Target, the flagellar protein FliJ from a Planctomycetaceae bacterium: MKRFHSRVESLHRVREQTEKLARLSAAVSQAQKHEADQQVQQTEREIQELSQMAAQNFGVGCSSTLMQSVMAAMAHSQQQLGENRQQQEQAELELTAAIERVAEAQKDVQVVDRFQEREFRQHRQRQMVDEEHVRTESSSRRHARRTKPHGNATTEAESHTTGEQR

Starting design, an 89-residue minibinder: MINIKEFFKEVKDLDDDEKLEKLEKYRKDFKKEVKEKKKELDKLREELNKNASPMERIIIKIMIRRELNNFARNFRQELQKAIDIVFER

Predicted complex (target, then binder):
């Protein structure tokens, strides 16, 4: 009995640790996805701002040095947008995988929980049967001694069992 | 900044509960470091903007954002390595 209980508790603890690690990994992946989304959005806004400034300054005839700086910043931002979109796609794949790992770890904990609950329920049922046998034997020994012939002590079990099934 | 070798030394002899606790602290410490780096870079942006034209301010904003992104990306890579160590991968 104690060896069985200790082994099940050890497995349950291991499964819970695995779930906690999976949840932490998913939290990291979620943060990475959120940051990747923000990078894409920020870079898109930067490109829009640079485009607007270039359009305004073309109408005014700005210096070639300033226009070269704007064109270089635009080209760099467009390259960065491509890289950020690739990172966003990768972060989405990793988040999806991390969520799947959490779901698998939760299933494993639930399987151990259901097994532990079933074994505990069976133990309680066996314990109640053993208590009924002890009570019956005690009643029989009192009748075997020089006592009154009232054997009604055995009727106790009938009333007890009918009260709990609701 | 805590590196992966120091993390490995701290956790290799710990039980699983202690490993998870150290990993969570490691994650929180990195998150705090990124917030502090952002504050540092925001101050730098404000100083550079004092003498910057509107166009230069946009370029400064882009450069500062790229620096923060590189720092945060390195942090996420280090945190993933720490997770891999705890899972013994």
């Amino acid at each position: 009995m104690k060896r069985f209980h200790s082994r099940v508790e050890s497995l349950h603890r291991v499964r819970e640790q695995t779930e906690k690690l999976a949840r932490l990994s998913a939290a990291v992946s979620q943060a990475q996805k959120h940051e990747a989304d923000q990078q894409v959005q920020q870079t898109e806004r930067e490109i829009q701002e640079l485009s607007q400034m270039a359009a305004q300054n073309f109408g005014v005839g700005c210096s070639s040095t300033l226009m070269q700086s704007v064109m270089a910043a635009m080209a760099h931002s467009q390259q960065q947008l491509g890289e950020n979109r690739q990172q966003q796609e990768q972060a989405e794949l990793e988040l999806t995988a991390a969520i799947e790992r959490v779901a698998e770890a939760q299933k494993d904990v639930q399987v151990v929980d259901r097994f532990q609950e079933r074994e505990f329920r069976q133990h309680r049922q066996r314990q109640m049967v053993d208590e009924e046998h002890v009570r019956t034997e005690s009643s029989s020994r009192r009748h075997a001694r020089r006592t009154k012939p009232h054997g009604n002590a055995t009727t106790e079990a009938e009333s007890h069992t009918t009260g709990e099934q609701r | 900044m805590i590196n992966i070798k120091e993390f490995f030394k701290e956790v290799k002899d710990l039980d699983d509960d202690e490993k998870l606790e150290k990993l969570e602290k490691y994650r929180k410490d990195f998150k705090k470091e990124v917030k502090e780096k952002k504050k540092e870079l925001d101050k730098l942006r404000e100083e550079l903007n004092k003498n910057a034209s509107p166009m230069e301010r946009i370029i400064i904003k882009i450069m500062i954002r790229r620096e923060l992104n590189n720092f945060a990306r390195n942090f996420r890579q280090e945190l993933q390595k720490a997770i891999d160590i705890v899972f013994e991968r």

The site ran along the target's helices and mixed hydrophobic residues, such as Leu21, Val28, Leu50 and Met53, with polar ones, such as Gln39, Glu46 and His76. The binder met it with helices 2 and 3. All structures and binding effects here are model predictions, not experimental findings.

## Round 1: positions 54, 65 and 83

With p.Pro54Tyr, p.Arg65His and p.Ile83Ser in helix 3, computed binding was about unchanged. His65 hydrogen-bonded to target Gln42 but lacked arginine's bond to Thr43 and salt bridge with Glu46. Ser83 only grazed target Val28, and Tyr54 found no lasting partner. The contacts did not explain why these losses were tolerated. The starting design was kept.

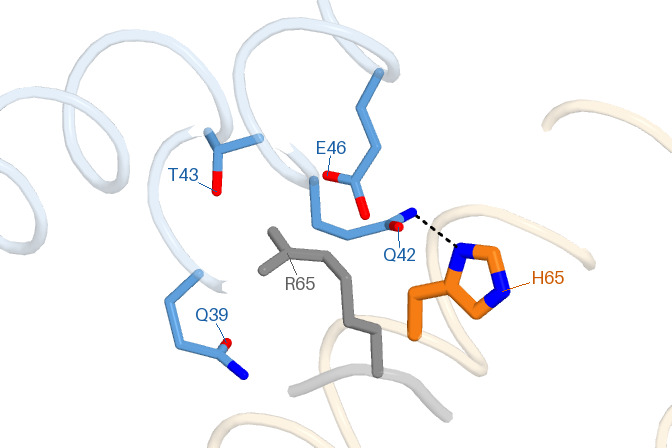
The p.Arg65His edit near target Gln42, Thr43 and Glu46, with the old side chain gray, the new one orange and target residues blue. In every panel, a dashed line is a polar contact in that particular model; a bond that most other predictions lack is treated as absent in the text.

## Round 2: positions 24, 27 and 62

Together, p.Glu24Asp, p.Arg27Lys and p.Ile62Met were predicted to impair binding and were dropped. Binder Glu24 had brushed target Leu24, Arg27 had rested on target Val28, and Ile62 on target Glu46 and Leu50. The variant could not be placed reliably, leaving the cause open.

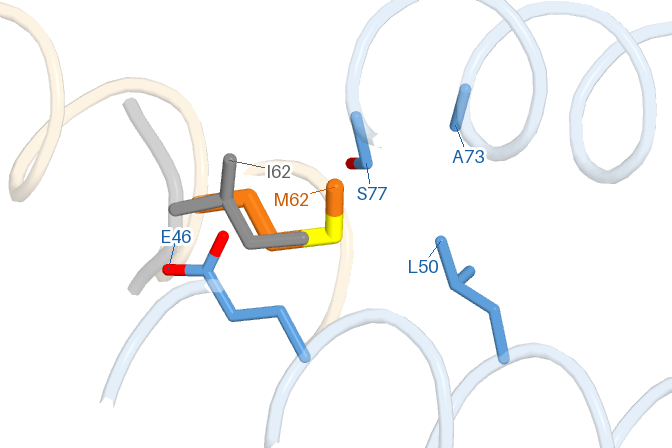
The p.Ile62Met edit near target Glu46 and Leu50.

## Round 3: positions 17, 63 and 66

Computed binding went up sharply with p.Asp17Glu, p.Met63Tyr and p.Arg66His, making this the best design so far. Met63 had lacked a stable partner, whereas Tyr63 lay against target Ala73 and His76 and hydrogen-bonded to the Ala73 backbone. Arg66 had leaned on target His76; His66 hydrogen-bonded to it and Glu46 while touching Ser77 and Gln80. Binder residue 17 still only skimmed target Gln17. The two polar rings probably filled this patch better, though their shares could not be separated.

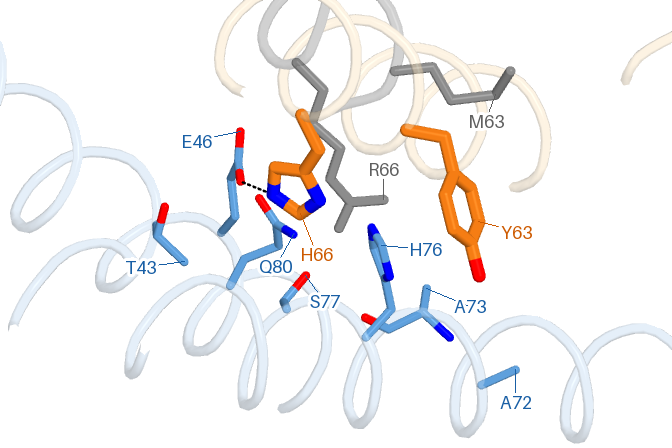
The p.Arg66His and p.Met63Tyr edits near target Glu46, Ala73, His76 and Gln80.

## Round 4: positions 65, 73 and 86

The variant with p.Arg65Tyr, p.Arg73His and p.Val86Ile scored far below the best design so far and was discarded. It had no dependable placement. Binder Arg65 and Arg73 had formed salt bridges with target Glu46 and Glu83, respectively, and Val86 had touched target Leu21. Removing both positive charges opposite glutamates was a plausible cause.

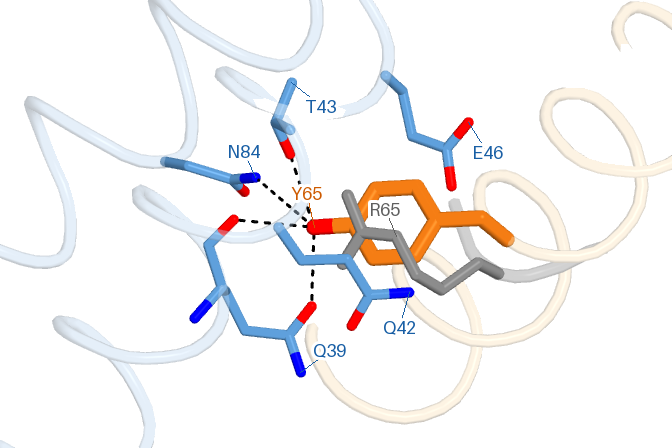
The p.Arg65Tyr edit near target Gln39, Gln42, Thr43 and Glu46.

## Round 5: positions 61, 69 and 76

The edits p.Lys61Arg, p.Asn69Asp and p.Arg76Phe were expected to enhance affinity, and all were carried forward. Arg61 formed a salt bridge with target Glu49, which lysine had scarcely reached. Asp69 kept asparagine's contacts with target Gln39 and Asn84 and added a hydrogen bond to Gln80, as did binder Asn70. Phe76 gave up a salt bridge with target Glu35 but still lay against it and Gln32, whose methylene groups can support a ring. No single edit could be credited.

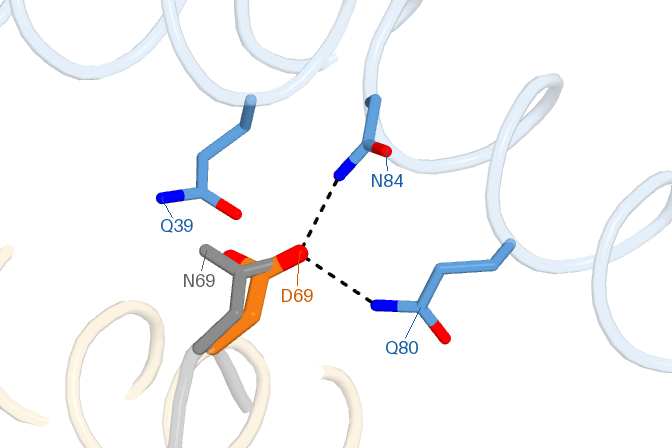
The p.Asn69Asp edit near target Gln39, Gln80 and Asn84.

## Round 6: position 80

On its own, p.Gln80Tyr left predicted binding about level and was not kept. The ring retained glutamine's contact with target Glu94 and reached Gln32 and Gln90. Losses elsewhere, including the bond from binder Asp69 to target Gln80, may have offset the wider contact.

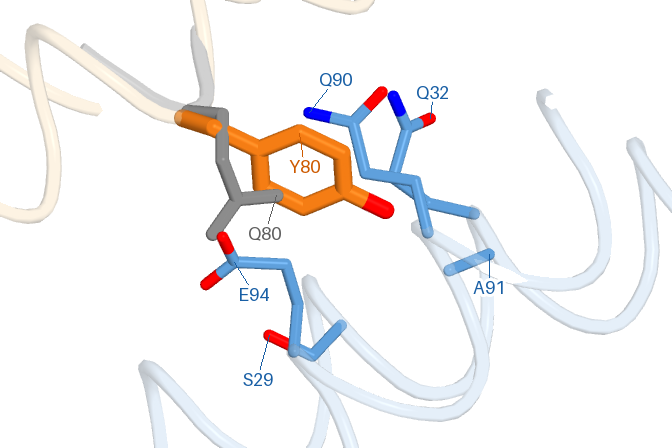
The p.Gln80Tyr edit near target Gln32, Gln90 and Glu94.

## Round 7: positions 23, 56 and 59

Computed binding went down steeply with p.Leu23Ile, p.Glu56Asp and p.Ile59Asp, which were rejected. Binder Leu23 had touched target Leu24, Glu56 had grazed target Leu66, and Ile59 had nestled among target Met53, Ser69 and Val70. No trustworthy complex emerged, but burying aspartate's charge in that largely nonpolar patch was the likeliest problem.

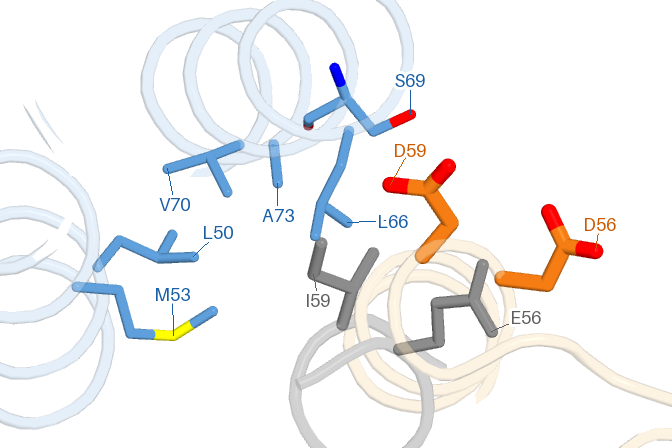
The p.Ile59Asp and p.Glu56Asp edits, laid onto the earlier design's pose, near target Met53, Leu66, Ser69 and Val70.

## Round 8: position 23

The helix 2 edit p.Leu23Phe scored level with the best design so far and was set aside. Phenylalanine kept leucine's contact with target Leu24 and extended to Val28, while binder Asp16 and Glu17 lost contacts. There seemed to be room for a ring, but no net reward.

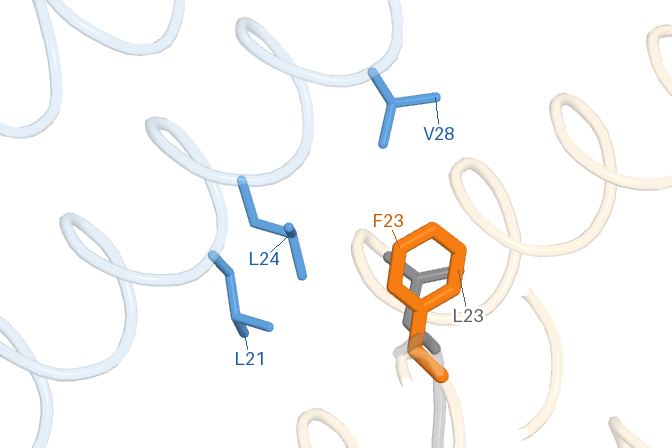
The p.Leu23Phe edit near target Leu24 and Val28.

## Round 9: positions 16, 59 and 65

Combining p.Asp16Glu, p.Ile59Trp and p.Arg65Tyr was expected to reduce affinity greatly, so none was retained. The binder's position became uncertain. Its Asp16 had hydrogen-bonded to target Thr18. Tryptophan may have crowded the space Ile59 occupied beside target Met53 and Val70, and tyrosine could not reproduce Arg65's salt bridge with target Glu46.

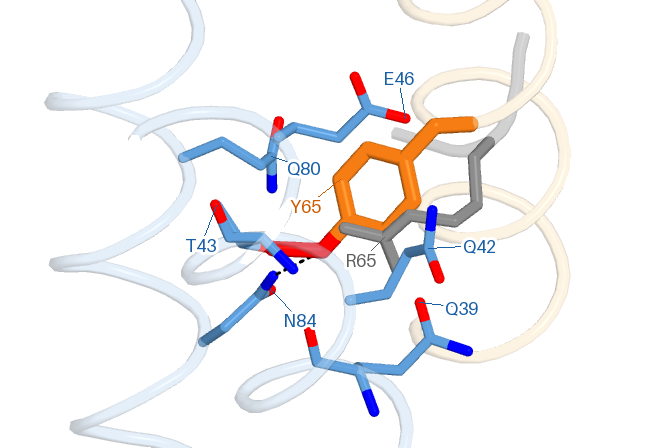
The p.Arg65Tyr edit near target Gln42, Thr43 and Glu46.

## Round 10: positions 62, 70 and 76

The set p.Ile62Tyr, p.Asn70Tyr and p.Phe76Ile was predicted to impair binding severely and was abandoned. Before, binder Ile62 had sat against target Glu46 and Leu50, Asn70 had bonded to target Gln80, and Phe76 had covered target Gln32 and Glu35. Added bulk at 62 and 70 may have pushed the helices apart, but no credible arrangement was available to check this.

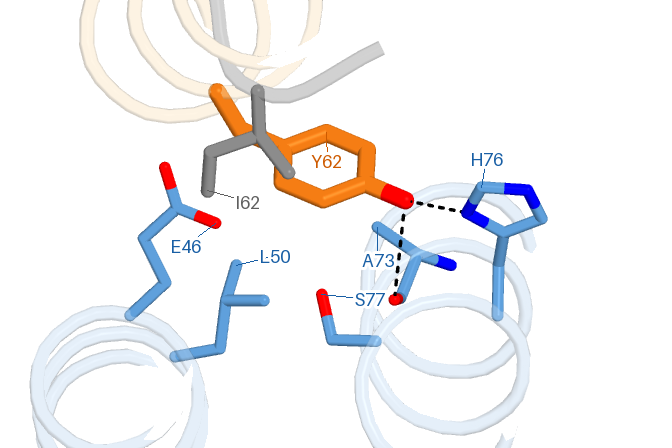
The p.Ile62Tyr edit near target Glu46, Leu50 and His76.

## Round 11: position 16

Predicted affinity held steady with p.Asp16Ala, which was not adopted. Alanine lost the hydrogen bond to target Thr18 and most of the contact with Gln17. These peripheral interactions apparently mattered little, perhaps because water competes well for exposed polar groups.

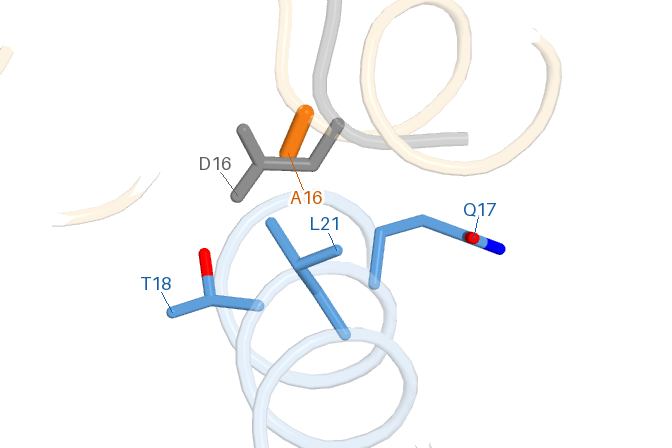
The p.Asp16Ala edit near target Gln17 and Thr18.

## Round 12: positions 27, 55 and 62

With p.Arg27Gln, p.Met55Ile and p.Ile62Leu, the design scored far below the best so far and went no further. Its docking was unresolved. Binder Arg27 had lain along target Leu24 and Val28, Met55 against target Met53, Asn57 and Leu66, and Ile62 against target Glu46 and Leu50. Both helix 3 edits stayed hydrophobic, so shape may have mattered, although the edit at 27 could also have been responsible.

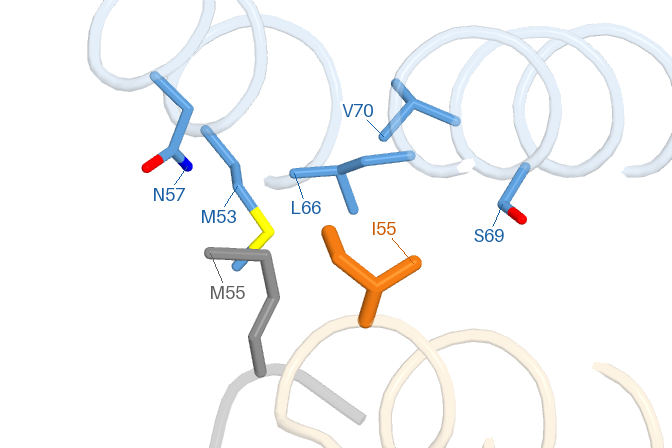
The p.Met55Ile edit near target Met53, Asn57 and Leu66.

## Round 13: position 17

The reversion p.Glu17Asp made no appreciable difference to computed binding, so Glu17 stayed. Aspartate kept the contact with target Gln17 and added a hydrogen bond to it. This indifference suggested that the gain in round 3 had come from binder positions 63 and 66.

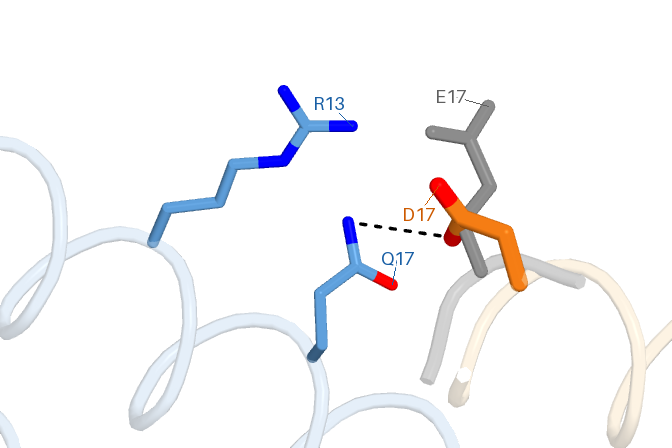
The p.Glu17Asp edit near target Arg13 and Gln17.

## Round 14: positions 24, 76 and 87

Predicted binding was much the same after p.Glu24Ala, p.Phe76Met and p.Phe87Leu, and the best design so far stood. Binder Ala24 let go of target Leu24, and Met76 kept target Gln32 but not Glu35. Leu87 touched only target Leu21, whereas phenylalanine had also reached Ala22, Ser25 and Arg101. Those extra contacts seemed dispensable.

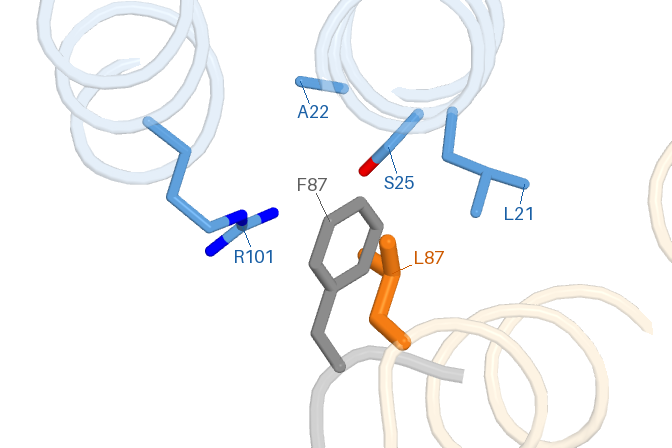
The p.Phe87Leu edit near target Leu21, Ala22, Ser25 and Arg101.

## Round 15: position 87

The single edit p.Phe87Arg was predicted to improve binding and was kept. Arginine retained the contacts with target Leu21 and Arg101, lost Ala22, and hydrogen-bonded to Ser25. A long aliphatic stem with a polar tip probably suited this mixed surface, despite the like charge of target Arg101 nearby.

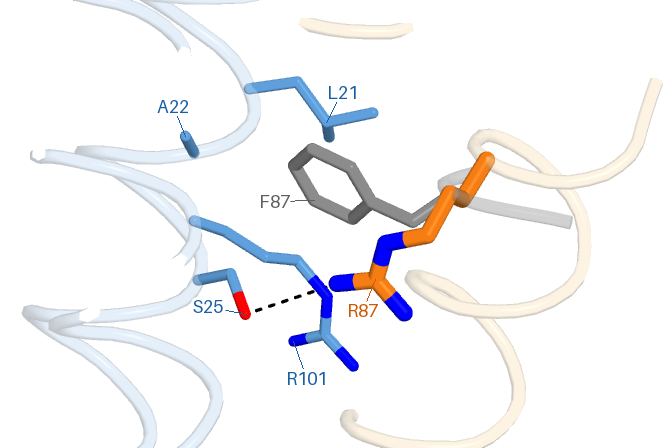
The p.Phe87Arg edit near target Leu21, Ser25 and Arg101.

## What the target wants

The best design overall combined the edits of rounds 3, 5 and 15, and its computed binding was far above the start's, with a confidently modelled interface.

Final design: MINIKEFFKEVKDLDDEEKLEKLEKYRKDFKKEVKEKKKELDKLREELNKNASPMERIIIRIYIRHELDNFARNFFQELQKAIDIVRER

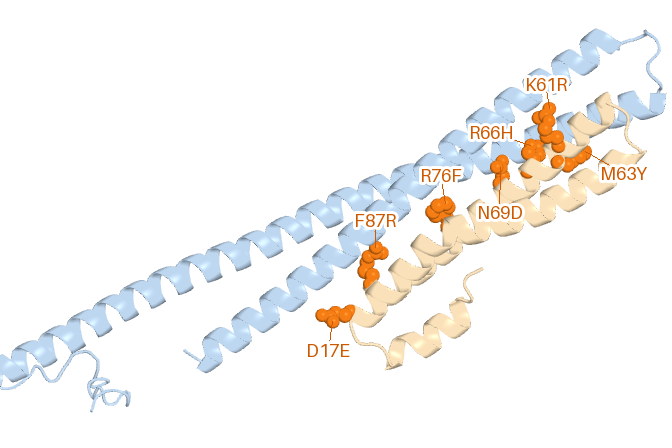
The whole final complex, with the target pale blue, the binder pale orange and side chains that differ from the start as orange spheres.

The predictions favored an interface carried mainly by binder helix 3. At one end, they favored keeping hydrophobic Met55, Ile59 and Ile62 against target Leu50, Met53, Leu66 and Val70. Next came rings able to hydrogen-bond, Tyr63 and His66, around target Ala73 and His76. Binder Arg61, Arg65 and Arg73 paired with target Glu49, Glu46 and Glu83, while Asp69 and Asn70 bonded to target Asn84 and Gln80. Binder position 76 accepted phenylalanine or methionine beside target Gln32. At 87, arginine reaching target Ser25 gave the only predicted gain traceable to one edit.

The predictions argued against charge or bulk at binder position 59, replacing Ile62, and tyrosine at 65, although histidine was tolerated there. Each warning rested on combined edits. The single edits at binder positions 16, 17, 23 and 80 offered no computed benefit, even when they added contacts.